# Editing an antibody Fv against a DUF3718 domain-containing protein

The target is a DUF3718 domain-containing protein from unclassified Colwelliaceae, or possibly one domain of it: MKFTKLSIIALLIGISPATFASQYKFVASDDHPLTKVCVAAVQDNLLRYTRTVKNNGFTYQVIANHLKCNEQNIADFAYSYNSLRTAKFINAYKKNPVSFTEIAQYVPADKAQDIVVIKVSSR

The starting antibody Fv has these heavy and light chains: VH: QVQLVESGGGVVQPGRSLRLSCAASGFTLSDYEMHWVRQAPGKGLEWVALIEYKRGEKYYSDSVKGRFTISRDNSKNTLYLQLKSLRPDDTAVYYCVGWNDIYPPGEFNHWGQGTLVTVSS VL: DIQMTQSPSSLSASIGDRVTITCRASRHIMNDLNWYQHKPGRAPKLLIYEASKLQAGVPSRFSGSGSGTDFTFTISSLQPEDFATYYCQQYLYVKFAFGGGTKVDIK

The two are predicted to dock like this:
Amino acid sequence: MKFTKLSIIALLIGISPATFASQYKFVASDDHPLTKVCVAAVQDNLLRYTRTVKNNGFTYQVIANHLKCNEQNIADFAYSYNSLRTAKFINAYKKNPVSFTEIAQYVPADKAQDIVVIKVSSR
Amino acid sequence: QVQLVESGGGVVQPGRSLRLSCAASGFTLSDYEMHWVRQAPGKGLEWVALIEYKRGEKYYSDSVKGRFTISRDNSKNTLYLQLKSLRPDDTAVYYCVGWNDIYPPGEFNHWGQGTLVTVSS
Amino acid sequence: DIQMTQSPSSLSASIGDRVTITCRASRHIMNDLNWYQHKPGRAPKLLIYEASKLQAGVPSRFSGSGSGTDFTFTISSLQPEDFATYYCQQYLYVKFAFGGGTKVDIK
Repeated sequence: MKFTKLSIIALLIGISPATFASQYKFVASDDHPLTKVCVAAVQDNLLRYTRTVKNNGFTYQVIANHLKCNEQNIADFAYSYNSLRTAKFINAYKKNPVSFTEIAQYVPADKAQDIVVIKVSSR
Repeated sequence: QVQLVESGGGVVQPGRSLRLSCAASGFTLSDYEMHWVRQAPGKGLEWVALIEYKRGEKYYSDSVKGRFTISRDNSKNTLYLQLKSLRPDDTAVYYCVGWNDIYPPGEFNHWGQGTLVTVSS
Repeated sequence: DIQMTQSPSSLSASIGDRVTITCRASRHIMNDLNWYQHKPGRAPKLLIYEASKLQAGVPSRFSGSGSGTDFTFTISSLQPEDFATYYCQQYLYVKFAFGGGTKVDIK
């Protein structure tokens, strides 16, 4: 599965450190409960993520192993948008966990140079 | 090899309690998502409850919530269903089901042979 | 709660016939759908998982298709041992739901 154009590649290749400091705004493409979970996964808020999964009637295992967000597995999707706490939580429920490197690629929202709108789809 | 054996069914009066057991062999029960499914006479299959393997979180159908309790004893490799405040419409064959992988379900989707609970007035 | 509507509730067919059973989910369930065969006095047996994948050891005359809300189960050439009740079952949502079953009688 490939990361999105705004994933690791956009943050790592040919761009100055200042341009790596993009802030994202995530917009759901529909009102499906799975799309709500995808949006929650990229907000790096584990309490919101776990509540969203449970309140919409899913298990963490089903979501971690079956849900694709923007055509990526949800753990990879969360990781690609620097949602590291949530990505690690999701990864722990995967049948085949991946290794995530804890790299400080995070920039606080009030110091970001621009806002990139990401349309989030669960289908 | 992998085997699930239910026991504890019987005939009971409405309002009474029973505890069903499901002895697992050939695998470690706490590594798997475990379910109870029932079938009333002349009816289809109805999901009852599950216990999730990693954190042991429990989920119930609306028809049994507040009356039934799923639990497990890892030292005995045994799943339980405590049935309280039994009603005639709880009459069914109760199946223990082991399932550890939702995608692909793969080789592990195993059912016991069931135990009959009859709640007669 | 997710409702699974299975059709028909029963059918009669001759050996060699093509049998088709449908299942509709009240909400999008991706491809998280199982098909079971249930014979009297036995536990249900998984035939199809992920809507279309054949479980190991299951004859190739059984197949499944669909995704989202509409699913189809097919027996391409009915055999005498296929007399049974068949159930669809969703597993996306934690509160699993079974279809009402389809009883297949062989003429």

The target site combines helical residues, including P33, L34, K54, Y60, Q61, V62, H66 and Y93, with loop residues such as H32, G57, F58, T59 and K95. Numbering runs sequentially along each chain. All structures here are predicted, and every verdict on binding is computed from them rather than measured.

## Light-chain E50L

Light-chain E50, in CDR-L2, only grazes target H66. Our model estimates that replacing it with leucine boosts binding, and the edit is kept. Leucine is just as peripheral, while heavy-chain E52 gains a hydrogen bond to target Y93. Removing a charge from the interface rim may help, but the local contacts do not explain the gain.

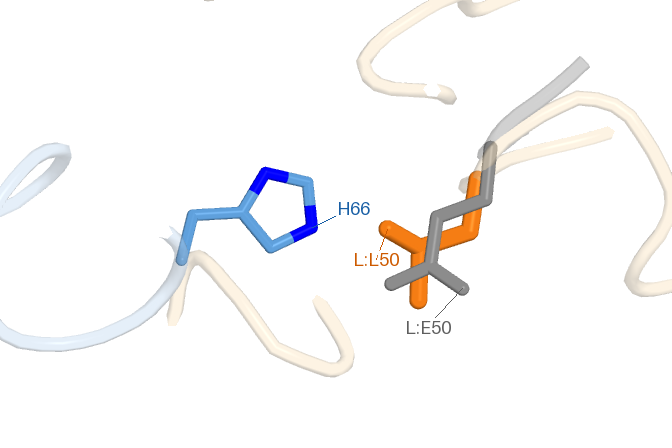
Light-chain E50L beside target H66, with the old side chain gray, the new one orange and the target blue. Dashes in these pictures mark polar contacts in a single prediction; the text counts only contacts that most of the models share.

## Heavy-chain Y103K and light-chain Y93D

Heavy-chain Y103, in CDR-H3, brushes target K95, and light-chain Y93, in CDR-L3, rests against target F58. Our model suggests that changing them to lysine and aspartate severely hinders recognition, so both edits are dropped. No reliable complex emerges. A lysine near another lysine could repel, and aspartate is a poor partner for an aromatic ring; either might be responsible.

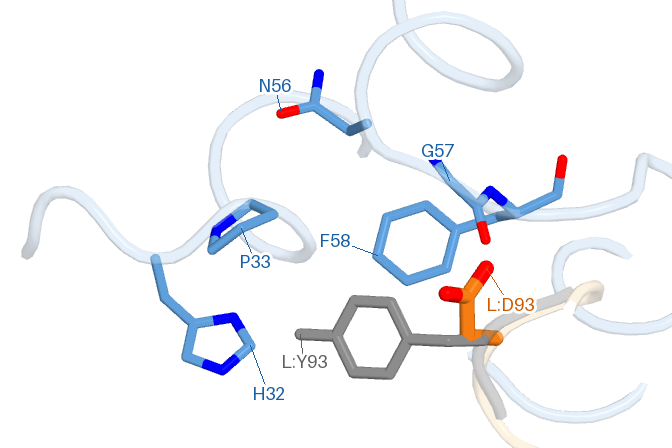
Light-chain Y93D, laid onto the earlier pose, near target P33, G57 and F58.

## Heavy-chain N100H, D101I and Y103I with light-chain L92G

In the heavy chain, N100 grazes target Q61, D101 lies against target K95, and Y103 brushes that same lysine. Light-chain L92 contacts target L34 and F58. Should these four edits be adopted, the target is predicted to be held far more weakly, and they are discarded. The model cannot place the antibody with confidence. Glycine removes a hydrophobic contact and D101I removes a charge suited to lysine, but their effects cannot be separated.

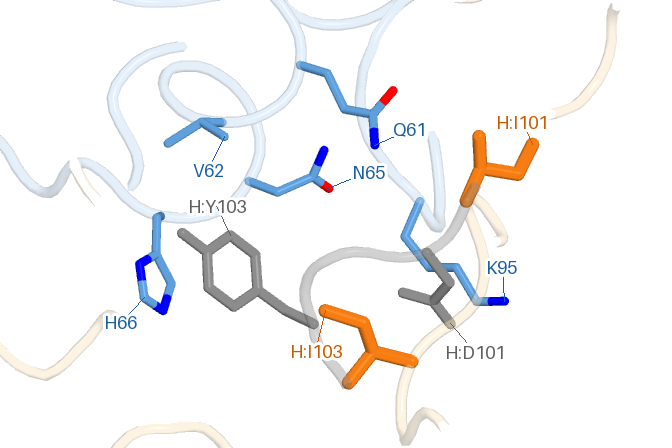
Heavy-chain D101I and Y103I, laid onto the earlier pose, near target Q61, H66 and K95.

## Heavy-chain R55S, I102T and Y103S with light-chain Y93I

Heavy-chain R55, in CDR-H2, leans on target Y60 and F89. Heavy-chain I102 has no lasting contact, heavy-chain Y103 skims target K95, and light-chain Y93 meets target F58. Our model estimates that the set greatly diminishes binding, and it is rejected. The binding mode becomes uncertain, perhaps because smaller side chains leave less surface against the target's aromatic rings.

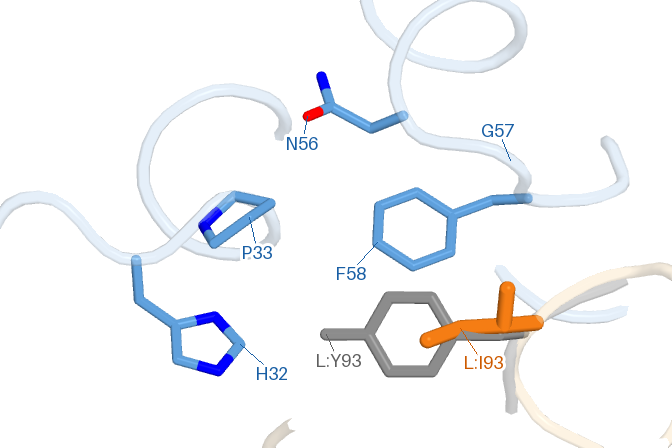
Light-chain Y93I near target P33, G57 and F58.

## Heavy-chain L50Q with light-chain L50V, L92F and Y93F

Heavy-chain L50 grazes target T59, and light-chain L50 grazes target H66. Light-chain L92 and Y93 share target F58, with L92 also reaching target L34. Our model suggests that these edits strongly impair recognition, and none is retained. No dependable pose is found. The light-chain edits are all chemically mild, so shape may matter here, though the heavy-chain glutamine could also be responsible.

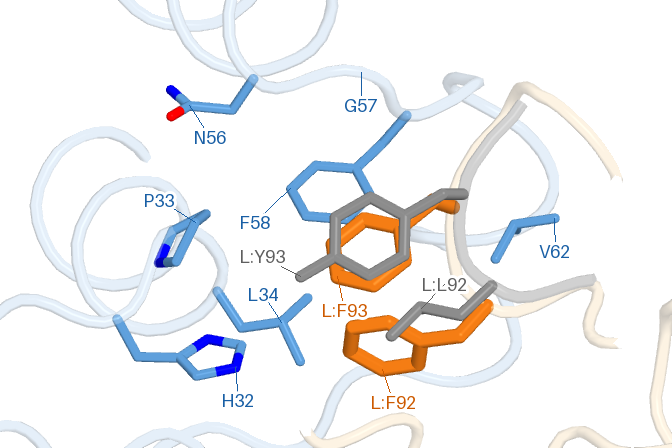
Light-chain L92F and Y93F, laid onto the earlier pose, near target L34, F58 and V62.

## Heavy-chain K54L and E57Q

Heavy-chain K54 lies against target Y93. Heavy-chain E57 forms a salt bridge with target K54 and both touches and hydrogen-bonds to target Y60. Should both become neutral, the target is expected to be held much more weakly, so the pair is set aside. The predicted placement is unreliable. Glutamine cannot keep the salt bridge, a plausible cost, although the leucine may contribute.

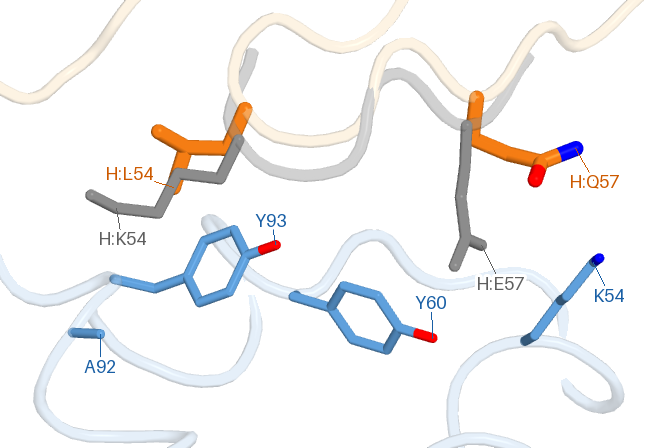
Heavy-chain K54L and E57Q near target K54, Y60 and Y93.

## Heavy-chain I102S and light-chain D32L

Heavy-chain I102 makes no persistent contact, while light-chain D32, in CDR-L1, touches and hydrogen-bonds to target H66. Our model estimates that serine and leucine together boost binding greatly, and both are carried forward.

Heavy-chain S102 now meets target K95, and light-chain L32 sits against target H66 without the hydrogen bond. Heavy-chain N100 gains a hydrogen bond to target Q61, which heavy-chain D101 also now contacts. Serine may let CDR-H3 settle closer, and leucine may cover the histidine ring without the cost of burying a charge. Neither edit is tested alone.

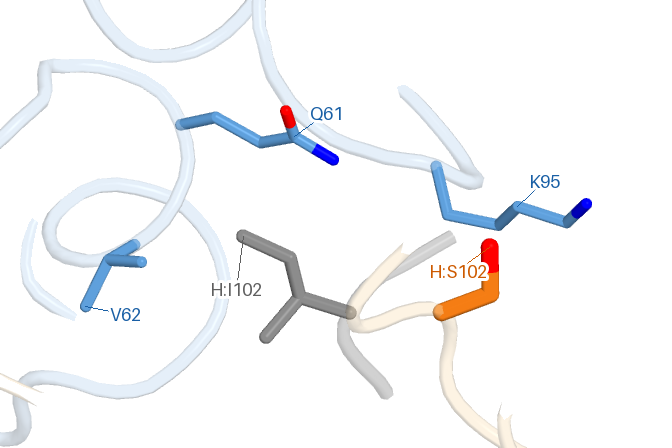
Heavy-chain I102S near target Q61, V62 and K95.

## Heavy-chain Y53L, K54E, Y59F and D101Q

Heavy-chain Y53 rests on target Q61, and heavy-chain K54 touches target Y93 and hydrogen-bonds to the backbone of target A92. Heavy-chain Y59 skims target K54. Heavy-chain D101 contacts target Q61 and H66, hydrogen-bonding to the latter. Our model suggests that the four edits enhance recognition, and this becomes the best design so far.

Heavy-chain E54 forms a salt bridge with target K54, lies against target T59, Y60 and Y93, and hydrogen-bonds to the backbone of target Y60 and Q61. Heavy-chain E52 also pairs with target K54, and heavy-chain Q101 keeps the bond to target H66. In exchange, heavy-chain L53 and F59 have no regular contacts, heavy-chain R55 loses its packing against target Y60 and F89, and heavy-chain W99 leaves target V62. A carboxylate suits both a lysine and backbone amides, which may explain the gain, though the credit belongs to the set.

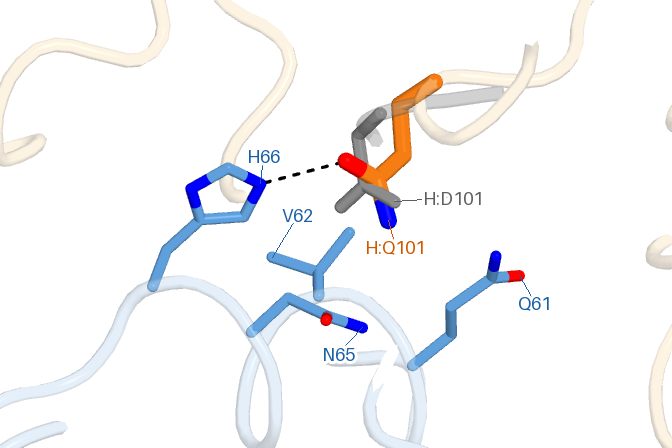
Heavy-chain D101Q near target Q61, V62, N65 and H66.

## Heavy-chain F59Y

Heavy-chain F59 has no consistent contact with the target. Should tyrosine be restored, the target is predicted to be held about equally tightly, so phenylalanine stays. Tyrosine finds no partner either, which probably explains why its hydroxyl matters little. Elsewhere, light-chain H28 picks up target R123.

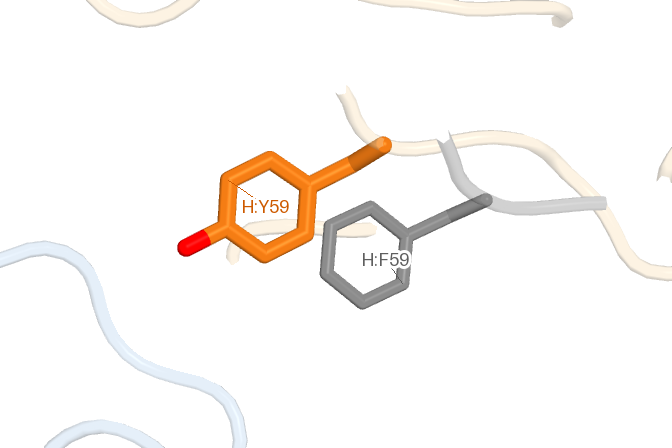
Heavy-chain F59Y, with no target residue close enough to draw.

## Heavy-chain R55V and Q101L

Heavy-chain R55 now only brushes target K54 and Y60, while heavy-chain Q101 hydrogen-bonds to target H66. Our model estimates that valine and leucine here diminish binding, and they are not adopted. Valine makes no lasting contact, and leucine trades the hydrogen bond for contact with target V62. Heavy-chain E57 regains its salt bridge to target K54, but heavy-chain E54 loses its packing against target Y60 and Y93. The losses seem to outweigh the gains.

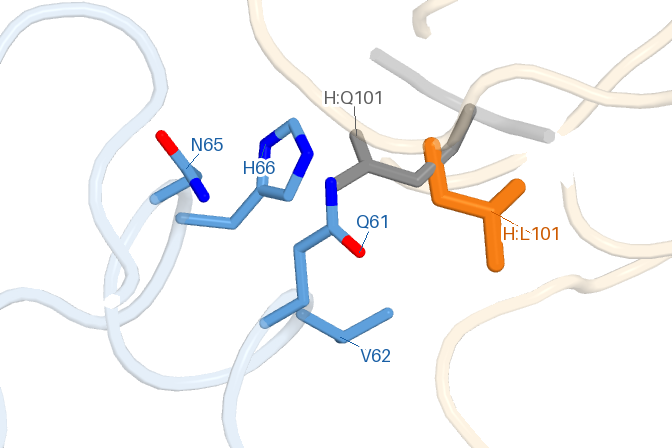
Heavy-chain Q101L near target Q61, V62, N65 and H66.

## Heavy-chain E52I, R55Q and Q101L with light-chain Y93T

In the heavy chain, E52 pairs with target K54, R55 skims target K54 and Y60, and Q101 bonds to target H66. Light-chain Y93 rests on target F58. Our model suggests that these edits hinder recognition, and they are dropped.

Heavy-chain I52 and L101 have no stable contacts, and heavy-chain Q55 only grazes target Y93. Light-chain T93 still reaches target F58, so that contact does not require a ring. Heavy-chain E54 again loses packing against target Y60 and Y93, and light-chain V94 leaves target T59. The missing salt bridge and hydrogen bond are likely contributors.

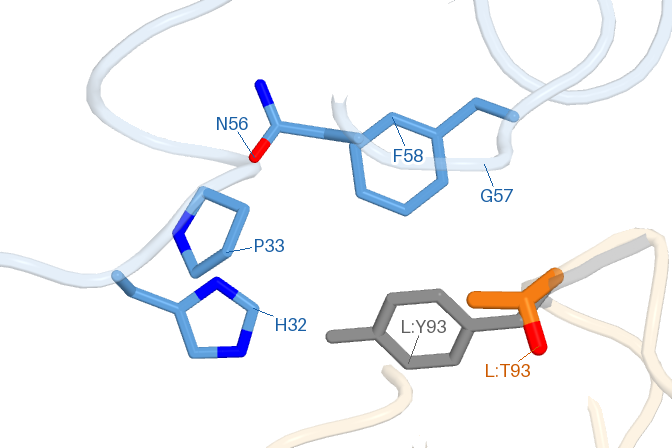
Light-chain Y93T near target P33, G57 and F58.

## Heavy-chain N100S and light-chain L92Y

Heavy-chain N100 lightly touches target Q61, and light-chain L92 lies against target L34 and F58. Should serine and tyrosine be adopted, the target is expected to be held far more weakly, so both are rejected. The model settles on no convincing complex. Tyrosine may fit poorly in the leucine's place, although serine's effect is unknown.

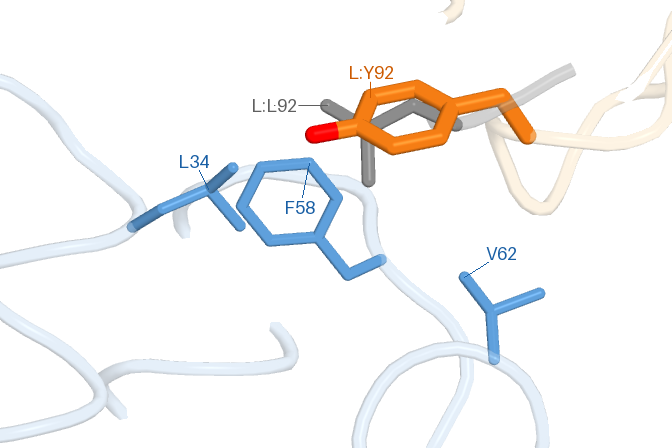
Light-chain L92Y near target L34, F58 and V62.

## Light-chain L92P

Light-chain L92, which contacts target L34 and F58, is changed to proline. Our model estimates that this sharply diminishes binding, and leucine stays. Proline only skims target G57, F58 and V62. New contacts from light-chain H28 to target L34 and R123, and from heavy-chain E57 to target K54, do not compensate. This single edit shows that the position matters, probably because proline lacks leucine's reach and constrains the loop.

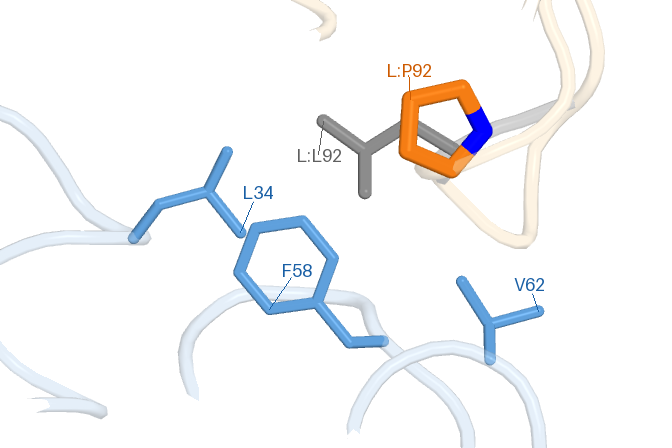
Light-chain L92P near target L34, F58 and V62.

## Light-chain Y91V

Light-chain Y91, in CDR-L3, now only grazes target V62. Our model suggests that valine leaves recognition essentially unaffected, and tyrosine is retained. Valine makes the same marginal contact, and light-chain H28 gains target R123. The ring apparently contributes little in this pose.

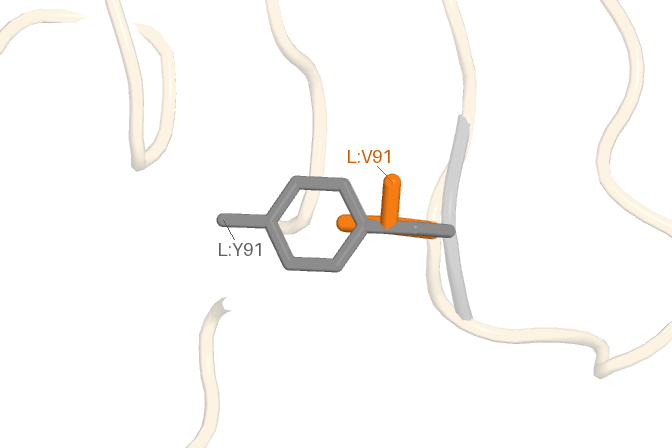
Light-chain Y91V, with no target residue close enough to draw.

## Heavy-chain E54K and Q101G with light-chain M30Y and L92F

Heavy-chain E54 engages target K54, T59, Y60, Q61 and Y93, and heavy-chain Q101 bonds to target H66. Light-chain M30 spans target L34, H66 and L67, while light-chain L92 meets target L34 and F58. Should all four edits be adopted, the target is predicted to be held much more weakly, and they are discarded.

The pose shifts. Heavy-chain K54 returns to target A92 and Y93, both salt bridges to target K54 vanish, and heavy-chain G101 loses target H66. Light-chain Y30 keeps only target L34, and light-chain H28 leaves target H32. Light-chain F92 retains leucine's contacts and adds target V62, and heavy-chain E52, R55 and E57 find new partners. These gains apparently cannot offset the scattered losses.

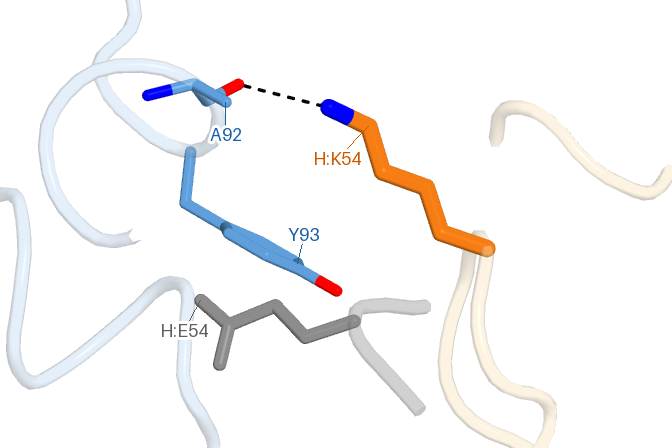
Heavy-chain E54K near target A92 and Y93, with the old binder laid onto the new pose.

## The best design and what the target asks for

The best design carries heavy-chain Y53L, K54E, Y59F, D101Q and I102S with light-chain D32L and E50L. Its interface is confidently modelled, and it is predicted to bind far better than the start.

Its sequence is: VH: QVQLVESGGGVVQPGRSLRLSCAASGFTLSDYEMHWVRQAPGKGLEWVALIELERGEKFYSDSVKGRFTISRDNSKNTLYLQLKSLRPDDTAVYYCVGWNQSYPPGEFNHWGQGTLVTVSS VL: DIQMTQSPSSLSASIGDRVTITCRASRHIMNLLNWYQHKPGRAPKLLIYLASKLQAGVPSRFSGSGSGTDFTFTISSLQPEDFATYYCQQYLYVKFAFGGGTKVDIK

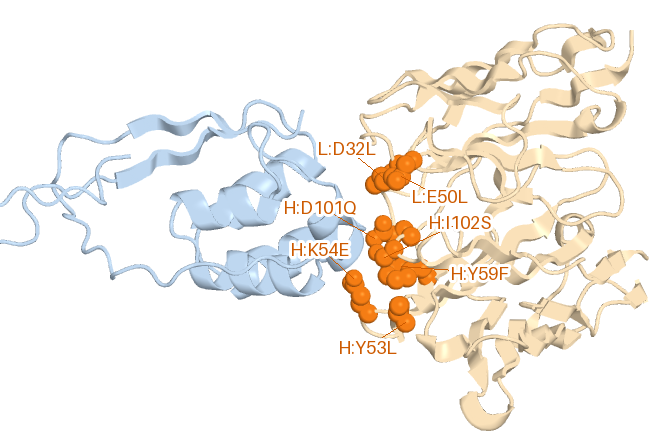
The final complex, with the target pale blue, the binder pale orange and side chains that differ from the start as orange spheres.

The predictions favor hydrophobic light-chain contacts alongside polar heavy-chain ones. In the light chain, L92 covers target L34 and F58, Y93 adds to the F58 contact, and V94 meets target G57 and T59, bonding backbone to backbone with G57. Nonpolar light-chain M30 and L32 lie against target H66, while light-chain H28 bonds to target H32 and S122. In the heavy chain, the favored arrangement has acidic E52 and E54 facing target K54, a hydrogen-bonding side chain at 101 for target H66, and a small polar residue at 102, with P104 against target K95.

The clearest thing to avoid is replacing light-chain L92. Proline alone is predicted to be very costly, and glycine, phenylalanine and tyrosine appear only in much poorer combinations. Less certainly, the predictions discourage removing the acids near target K54, making heavy-chain 101 nonpolar, or changing light-chain Y93. Heavy-chain 59 and light-chain 91 appear tolerant of the substitutions tried.